# Design review: an antibody Fv against a Burkholderia DUF2218 domain-containing protein

Target sequence: MTARTMPNAQPAPFVSTAELTLPQADRVLFKLCKHYAIKVPVVFDEHRATVDFPYGVCRMLRTDDQLSLRCEADAADKLAQIQYVMDEHLALMSRNRQLVVEWQRA

Starting Fv: VH: QVQLVQSGAEVKKPGASVKVSCKASGYNFADYYMNWVRQATGQGLEWMGWIYEDDDDTGYAQKFQGRVTMTRNTSISTAYMELSSLRSEDTAVYYCARVDEIMAIAKLDYWGQGTTVTVSS VL: QSVLTQPPSVSAAPGQKVTISCSGSSSNIERFTFSWYQQLPGTAPKLLIYDNNKRPSGIPDRFSGSKSGTSATLGITGLQTGDEADYYCGTLGSNRRSPLVFGGGTKLTVL

Numbering is sequential along each chain. Binder residues carry VH or VL, and residues without a prefix belong to the target.

The site is largely helical. The VH loops meet H35, Y36, I38 and K39, with V40, F53, P54 and Y55 alongside, and reach across to E88, H89, L92 and the loop bearing R95 and R97. VL covers D77 to Y84, sharing Q81 and Y84 with CDR-H3.

All structures and outcomes here are computed predictions about the interface, not measurements. Each candidate is compared with its parent, the best design up to that point.

## The CDR-H3 tip and the VL loops

The first candidate is VH I102->T. The isoleucine nestles among H35, Y36, K39, V40 and F53, and its backbone hydrogen-bonds to Y55. Predicted affinity turns out about the same, and the parent stays. Threonine keeps only the K39 contact and the backbone bond, while VH T58 gains a backbone hydrogen bond to R97. The isoleucine's broad coverage seems dispensable.

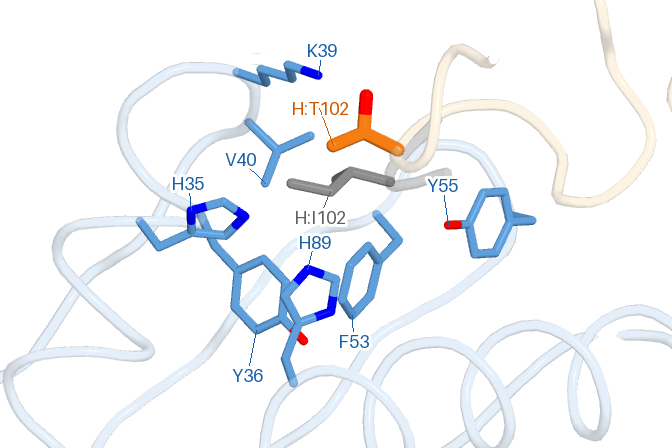
VH I102->T, with the old side chain in gray, the new one in orange, and target H35, Y36, K39, V40, F53, Y55 and H89 in blue. Only one of the repeated predictions is pictured each time, with dashes for its possible hydrogen bonds; a bond that most other predictions lack is treated as absent in the text.

VH I102->D + VL R96->S changes the same isoleucine and an arginine that lies against Y84 and makes a backbone hydrogen bond to it. Following these substitutions, the complex shows greatly impaired predicted binding. No reliable pose emerges, so new contacts cannot be read. Burying a carboxylate among largely hydrophobic neighbors could be costly, as could disturbing the Y84 contact, but the two effects are not separated.

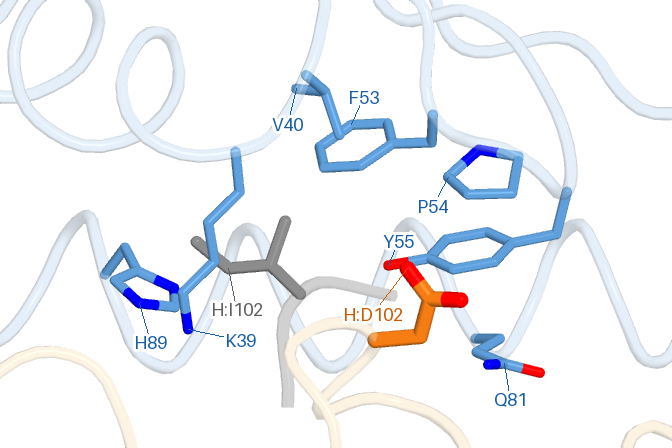
VH I102->D laid onto the parent's pose, near target K39, V40, F53, P54 and Y55.

VH I102->W + VH A104->S enlarges the tip residue and replaces an alanine that only grazes Y55 and Q81. In the prediction, this looks like a long step backward. The Fv cannot be placed with confidence. Tryptophan may be too bulky for a space that accepts isoleucine and threonine, though the serine could share the blame.

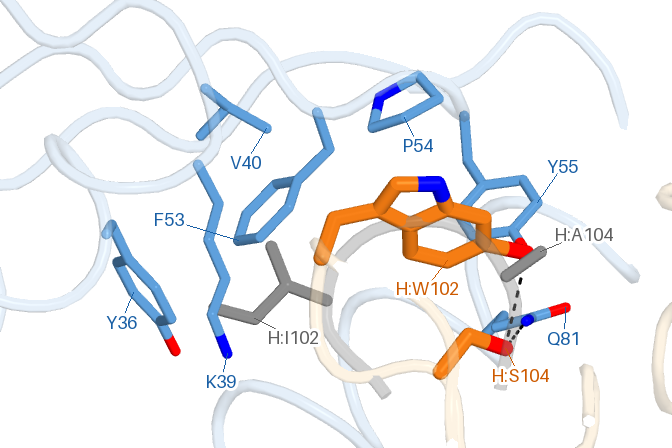
VH I102->W + VH A104->S, with target Y36, K39, V40, F53, Y55 and Q81.

VL F32->L + VL R97->W replaces a ring resting on A80 and an arginine that just reaches the target's own R97. The predicted change in binding is a large decrease. The pose is again too uncertain to supply an explanation, and neither substitution can be singled out.

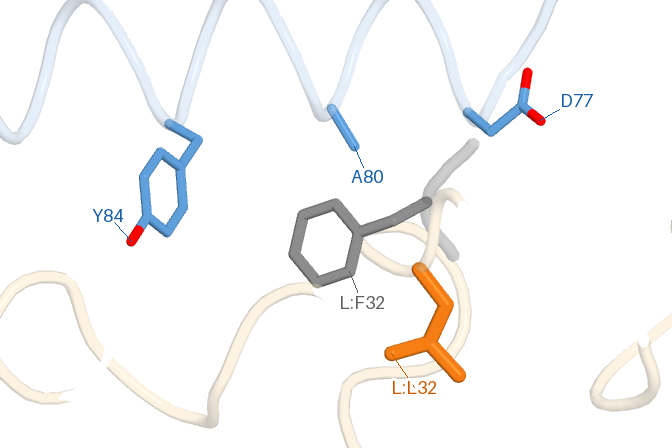
VL F32->L beside target D77, A80 and Y84.

## Around the acidic residues E88 and D77

VH Y33->R replaces a CDR-H1 tyrosine that leans on E88 and hydrogen-bonds to it. With arginine introduced, predicted affinity rises, and this candidate becomes the parent. VH R33 forms a salt bridge with E88, and the charge pairing probably serves better than a neutral hydroxyl. Elsewhere, VH D57 gains a salt bridge to R97 and VL R96 meets E88, while VH Y52 loses its hold on H35.

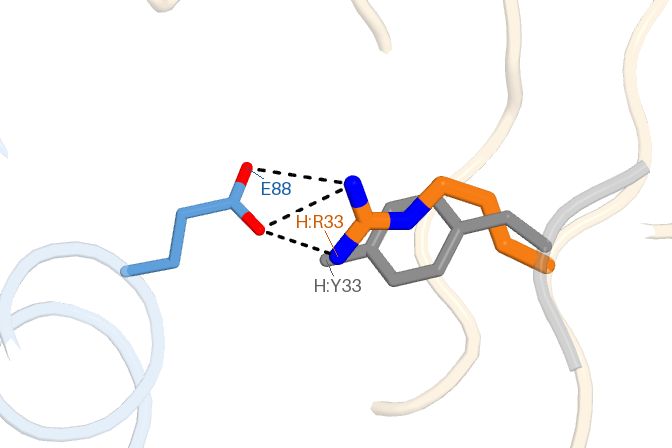
VH Y33->R beside target E88.

VL T33->D + VL N52->K alters two neighbors of D77: the threonine touches it and hydrogen-bonds to Q81, and the asparagine hydrogen-bonds to D77 itself. Computed affinity turns out essentially unchanged, so the pair is not kept. The lysine makes a salt bridge with D77, but the aspartate gives up the Q81 bond and puts a like charge beside D77. These effects plausibly cancel. The backbone bond from VH T58 to R97 also appears.

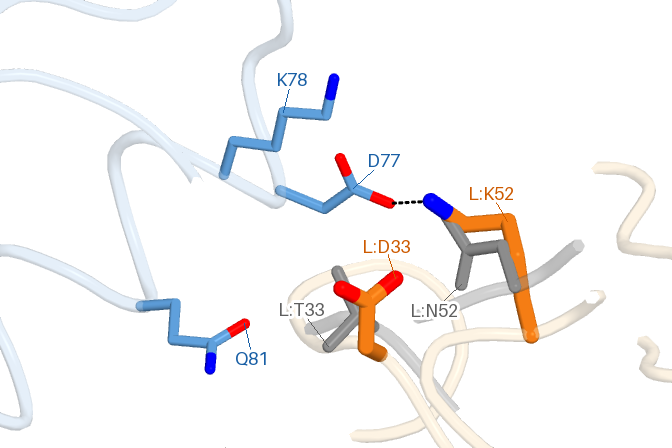
VL T33->D + VL N52->K, with target D77, K78 and Q81.

VH Y52->R changes a CDR-H2 tyrosine that, in this parent, only brushes E88 and R97. Following the substitution, the modelled complex binds about as before, and the tyrosine stays. The arginine lies along E88 and L92 and forms a salt bridge with E88. Since VH R33 already pairs with that carboxylate, a second positive partner may have little to add.

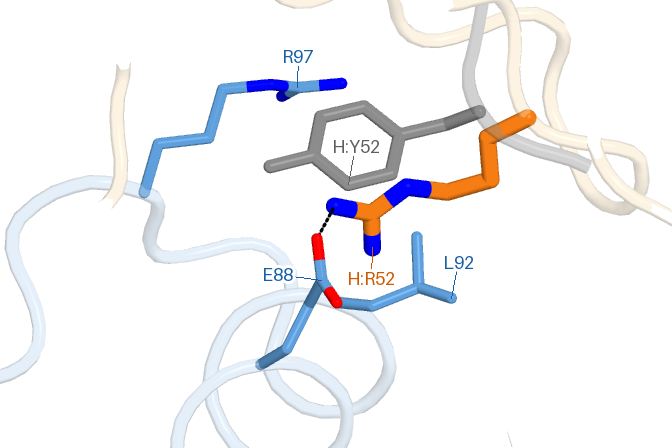
VH Y52->R, with target E88, L92 and R97.

VH R33->H + VH D100->E changes both the partner of E88 and an aspartate that sits against K39 in a salt bridge. This candidate looks like a step backward in predicted binding. Histidine finds no stable contact, and VL R96 leaves E88. Glutamate keeps the salt bridge to K39 but loses the close fit against it. Either loss could contribute.

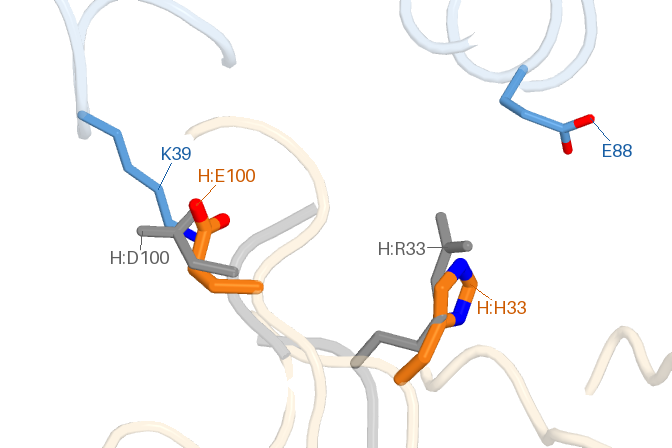
VH R33->H + VH D100->E, with target K39 and E88.

## The helix from A80 to L92 and its neighbors

VL F32->G removes a ring that now touches both A80 and Y84. The computed effect on binding is a decrease. Glycine makes only glancing contact with D77, A80 and Q81. VH E101 gains a hydrogen bond to H89 and VL P99 reaches Y84, but these apparently cannot replace the aromatic surface.

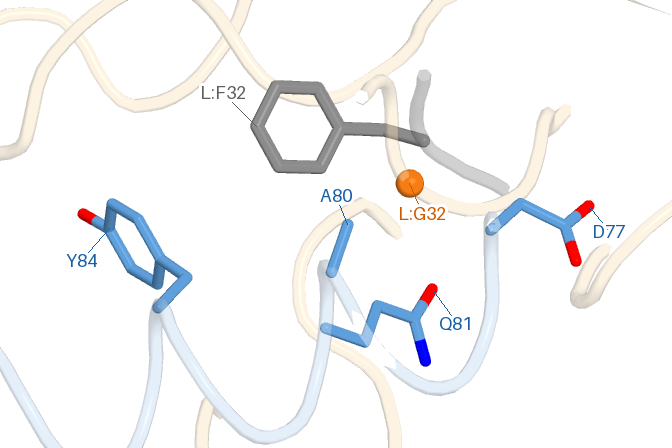
VL F32->G, with target D77, A80, Q81 and Y84.

VH D57->Q + VH E101->D replaces an aspartate paired with R97 and a glutamate only loosely in touch with H35, K39, Y55, V85 and H89. With both introduced, predicted affinity rises, and the pair is carried forward. Glutamine hydrogen-bonds to the L92 backbone and lies against L92 and R95. The shorter acid at VH 101 meets H89 and hydrogen-bonds to both histidines. VH E53 also gains a hydrogen bond to H89, and VH D55 a salt bridge to R95. Better-placed polar groups are the likely reason, though this comparison cannot divide the credit.

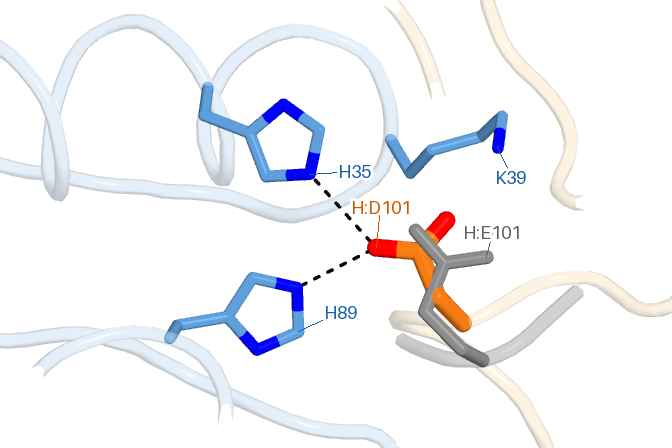
VH E101->D, with target H35, K39 and H89.

VH I105->P changes a CDR-H3 residue resting on Y84 and V85. Predicted affinity turns out much higher, making this the new parent. Proline keeps both contacts and adds Q81. In CDR-H2, VH W50 meets L92 and VH Y52 trades a hydrogen bond with E88 for contact and a hydrogen bond with H35, while VH E53 loses its bond to H89. Proline restricts the backbone, so it may hold CDR-H3 in a shape that also seats the neighboring loop better.

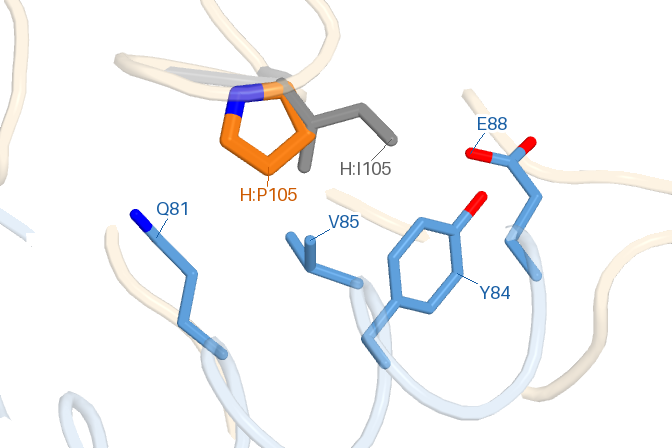
VH I105->P, with target Q81, Y84, V85 and E88.

In VH M103->N + VL R96->M, the outgoing methionine touches K39 and P54. The arginine by now lies along D87 and E88 and hydrogen-bonds to the backbones of D87 and L99. Following these substitutions, the complex shows about the same predicted binding, and neither is kept. Asparagine retains P54, while the new VL methionine covers Y84, D87 and E88 without those hydrogen bonds. Added nonpolar contact may offset what is lost.

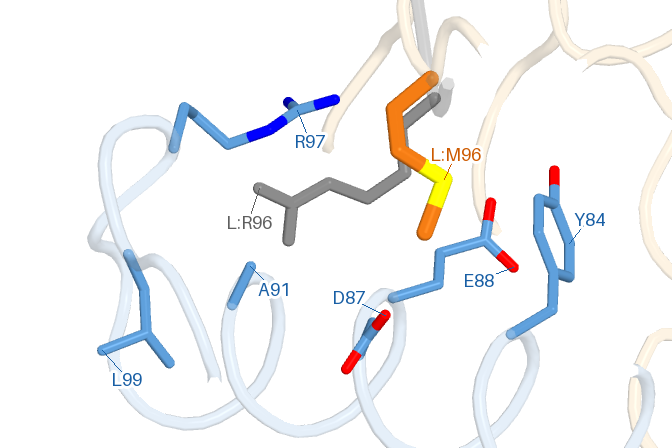
VL R96->M, with target Y84, D87, E88, A91, R97 and L99.

## The partners of E88, L92, K39 and Y84

VH R33->Y + VL E30->G returns the partner of E88 to tyrosine and removes a glutamate at the fringe of D77. As modelled, this looks like a large setback. Tyrosine only skims H89 and L92, and glycine has no lasting contact. VH W50 loses L92, and VH E53 and VH D54 each lose an interaction with H35. The missing E88 salt bridge is a likely cause, although a contribution from the glycine cannot be excluded.

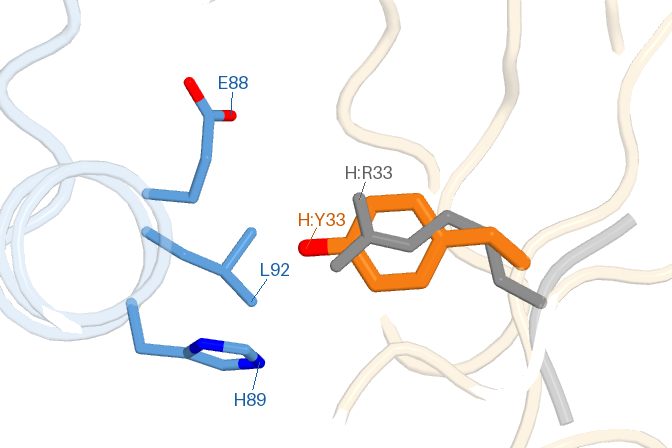
VH R33->Y, with target E88, H89 and L92.

VH Q57->D reverts the glutamine that touches L92 and R95 and bonds to the L92 backbone. The predicted change in binding is a decrease. Aspartate keeps only simple contact with L92, and the same interactions of VH W50, VH E53 and VH D54 disappear. An amide can donate a hydrogen bond to a backbone carbonyl and a carboxylate cannot, which probably explains why glutamine helps in its own right.

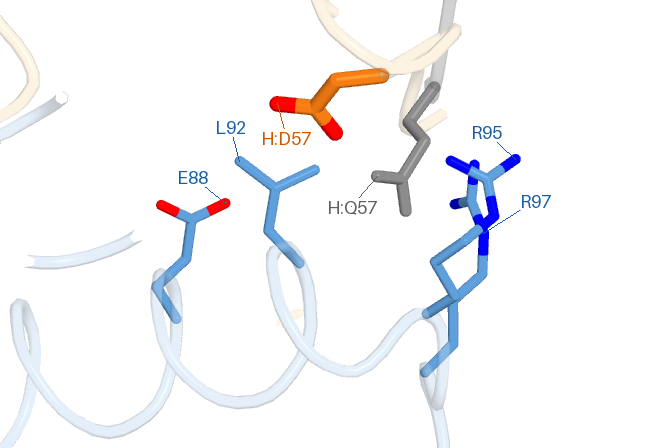
VH Q57->D, with target E88, L92, R95 and R97.

VH D100->E, this time alone, lengthens the acid that fits against K39 and pairs with its charge. With glutamate introduced, predicted affinity falls sharply. Once more the salt bridge survives and the close fit does not. VH D101 gains a salt bridge to K39 and VH P105 reaches Y55, while VL T33 shifts from D77 toward Q81 and VL R96 loses its D87 backbone bond and E88 contact. One extra methylene seems enough to disturb how both chains sit.

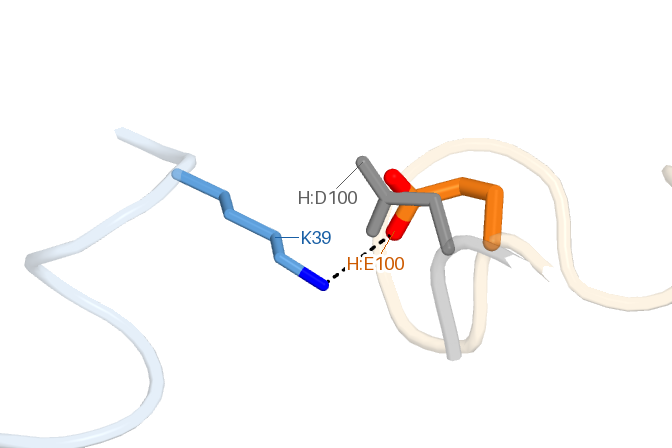
VH D100->E beside target K39.

VL L92->A shortens a CDR-L3 leucine that lies against Y84. Computed affinity turns out far lower. Alanine still touches Y84, so the local contacts do not account for the size of the drop. VH Y52 lets go of H35 and VH D54 loses its hydrogen bond there, suggesting that the leucine's bulk helps orient the whole Fv.

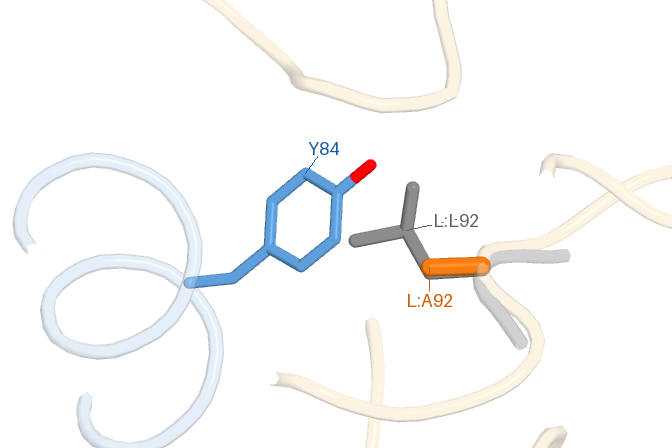
VL L92->A beside target Y84.

VH R33->V puts a small, branched side chain in place of the arginine paired with E88. Following the substitution, the complex shows impaired predicted binding. Valine makes no consistent contact, VH W50 loses L92, and VH Y52 leaves H35. E88 instead takes a hydrogen bond from VH Y52 and a salt bridge from VL R96, so pairing its charge from elsewhere is apparently no full substitute.

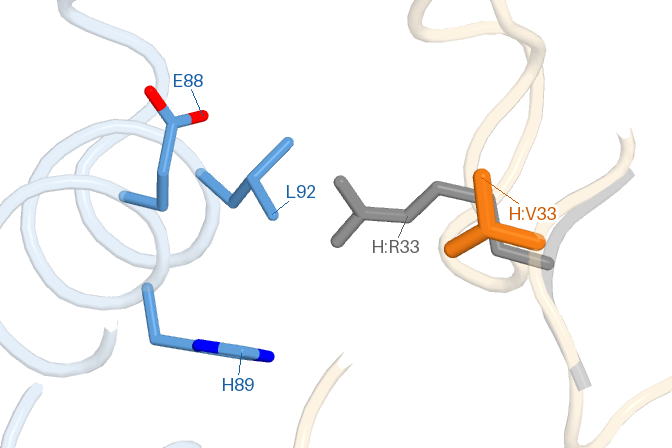
VH R33->V, with target E88, H89 and L92.

VH Q57->H exchanges the glutamine that spans L92 and R95 for a polar ring. This looks like a step backward in modelled binding. Histidine touches L92 but loses both the bond to its backbone and the R95 contact. VH W50 also leaves L92, and VH E53 and VH D54 lose hydrogen bonds to H35. Histidine can donate a hydrogen bond, so glutamine's advantage probably includes its reach and flexibility.

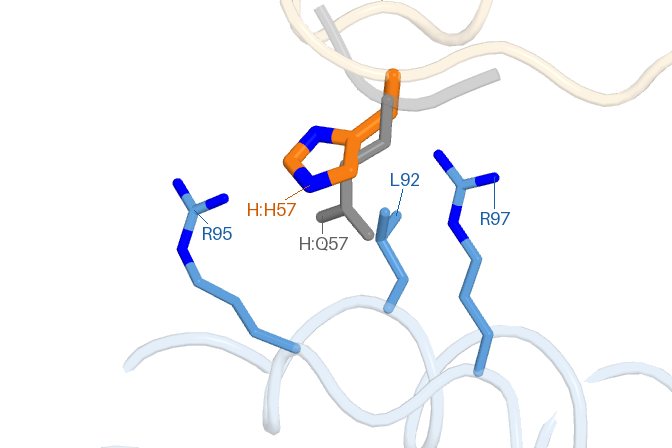
VH Q57->H, with target L92, R95 and R97.

## The whole interface

The best design carries VH Y33->R + VH D57->Q + VH E101->D + VH I105->P, with VL unchanged. It is predicted to bind far better than the starting Fv, and its interface is modelled with confidence.

Final Fv: VH: QVQLVQSGAEVKKPGASVKVSCKASGYNFADYRMNWVRQATGQGLEWMGWIYEDDDQTGYAQKFQGRVTMTRNTSISTAYMELSSLRSEDTAVYYCARVDDIMAPAKLDYWGQGTTVTVSS VL: QSVLTQPPSVSAAPGQKVTISCSGSSSNIERFTFSWYQQLPGTAPKLLIYDNNKRPSGIPDRFSGSKSGTSATLGITGLQTGDEADYYCGTLGSNRRSPLVFGGGTKLTVL

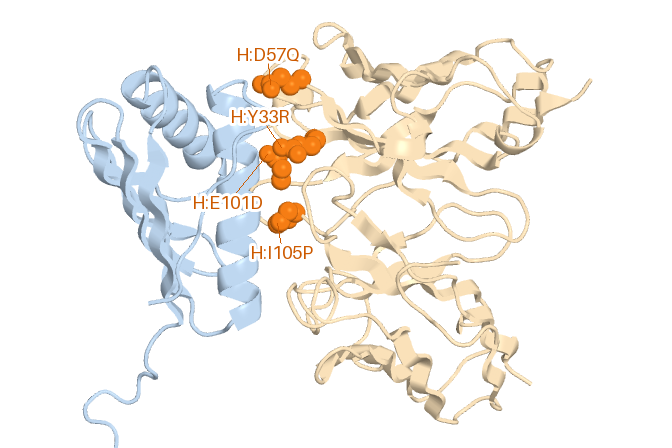
The final complex, with the target in pale blue, the binder in pale orange, and side chains that differ from the start as orange spheres.

The predictions favor arginine at VH 33 to pair with E88, glutamine at VH 57 to reach the L92 backbone, and proline at VH 105 against Q81, Y84 and V85. They also favor the short aspartate at VH 100 beside K39, and substantial hydrophobic side chains at VL 32 and VL 92 over the A80 and Y84 patch. Aspartate at VH 101 fits beside H89, though it is never tested alone. Most of the weaker late candidates lose CDR-H2 contacts with H35 or L92, so these appear worth preserving.

The predictions disfavor tyrosine, histidine or valine at VH 33, aspartate or histidine at VH 57, a longer acid at VH 100, and trimming VL F32 or VL L92. VH 102 accepts isoleucine or threonine, while aspartate and tryptophan are suspect there, on evidence from paired substitutions only. Candidates that add a salt bridge from VH 52 to E88 or from VL 52 to D77 bring no net predicted gain. On this target, a side chain's length and placement appear to matter as much as its charge.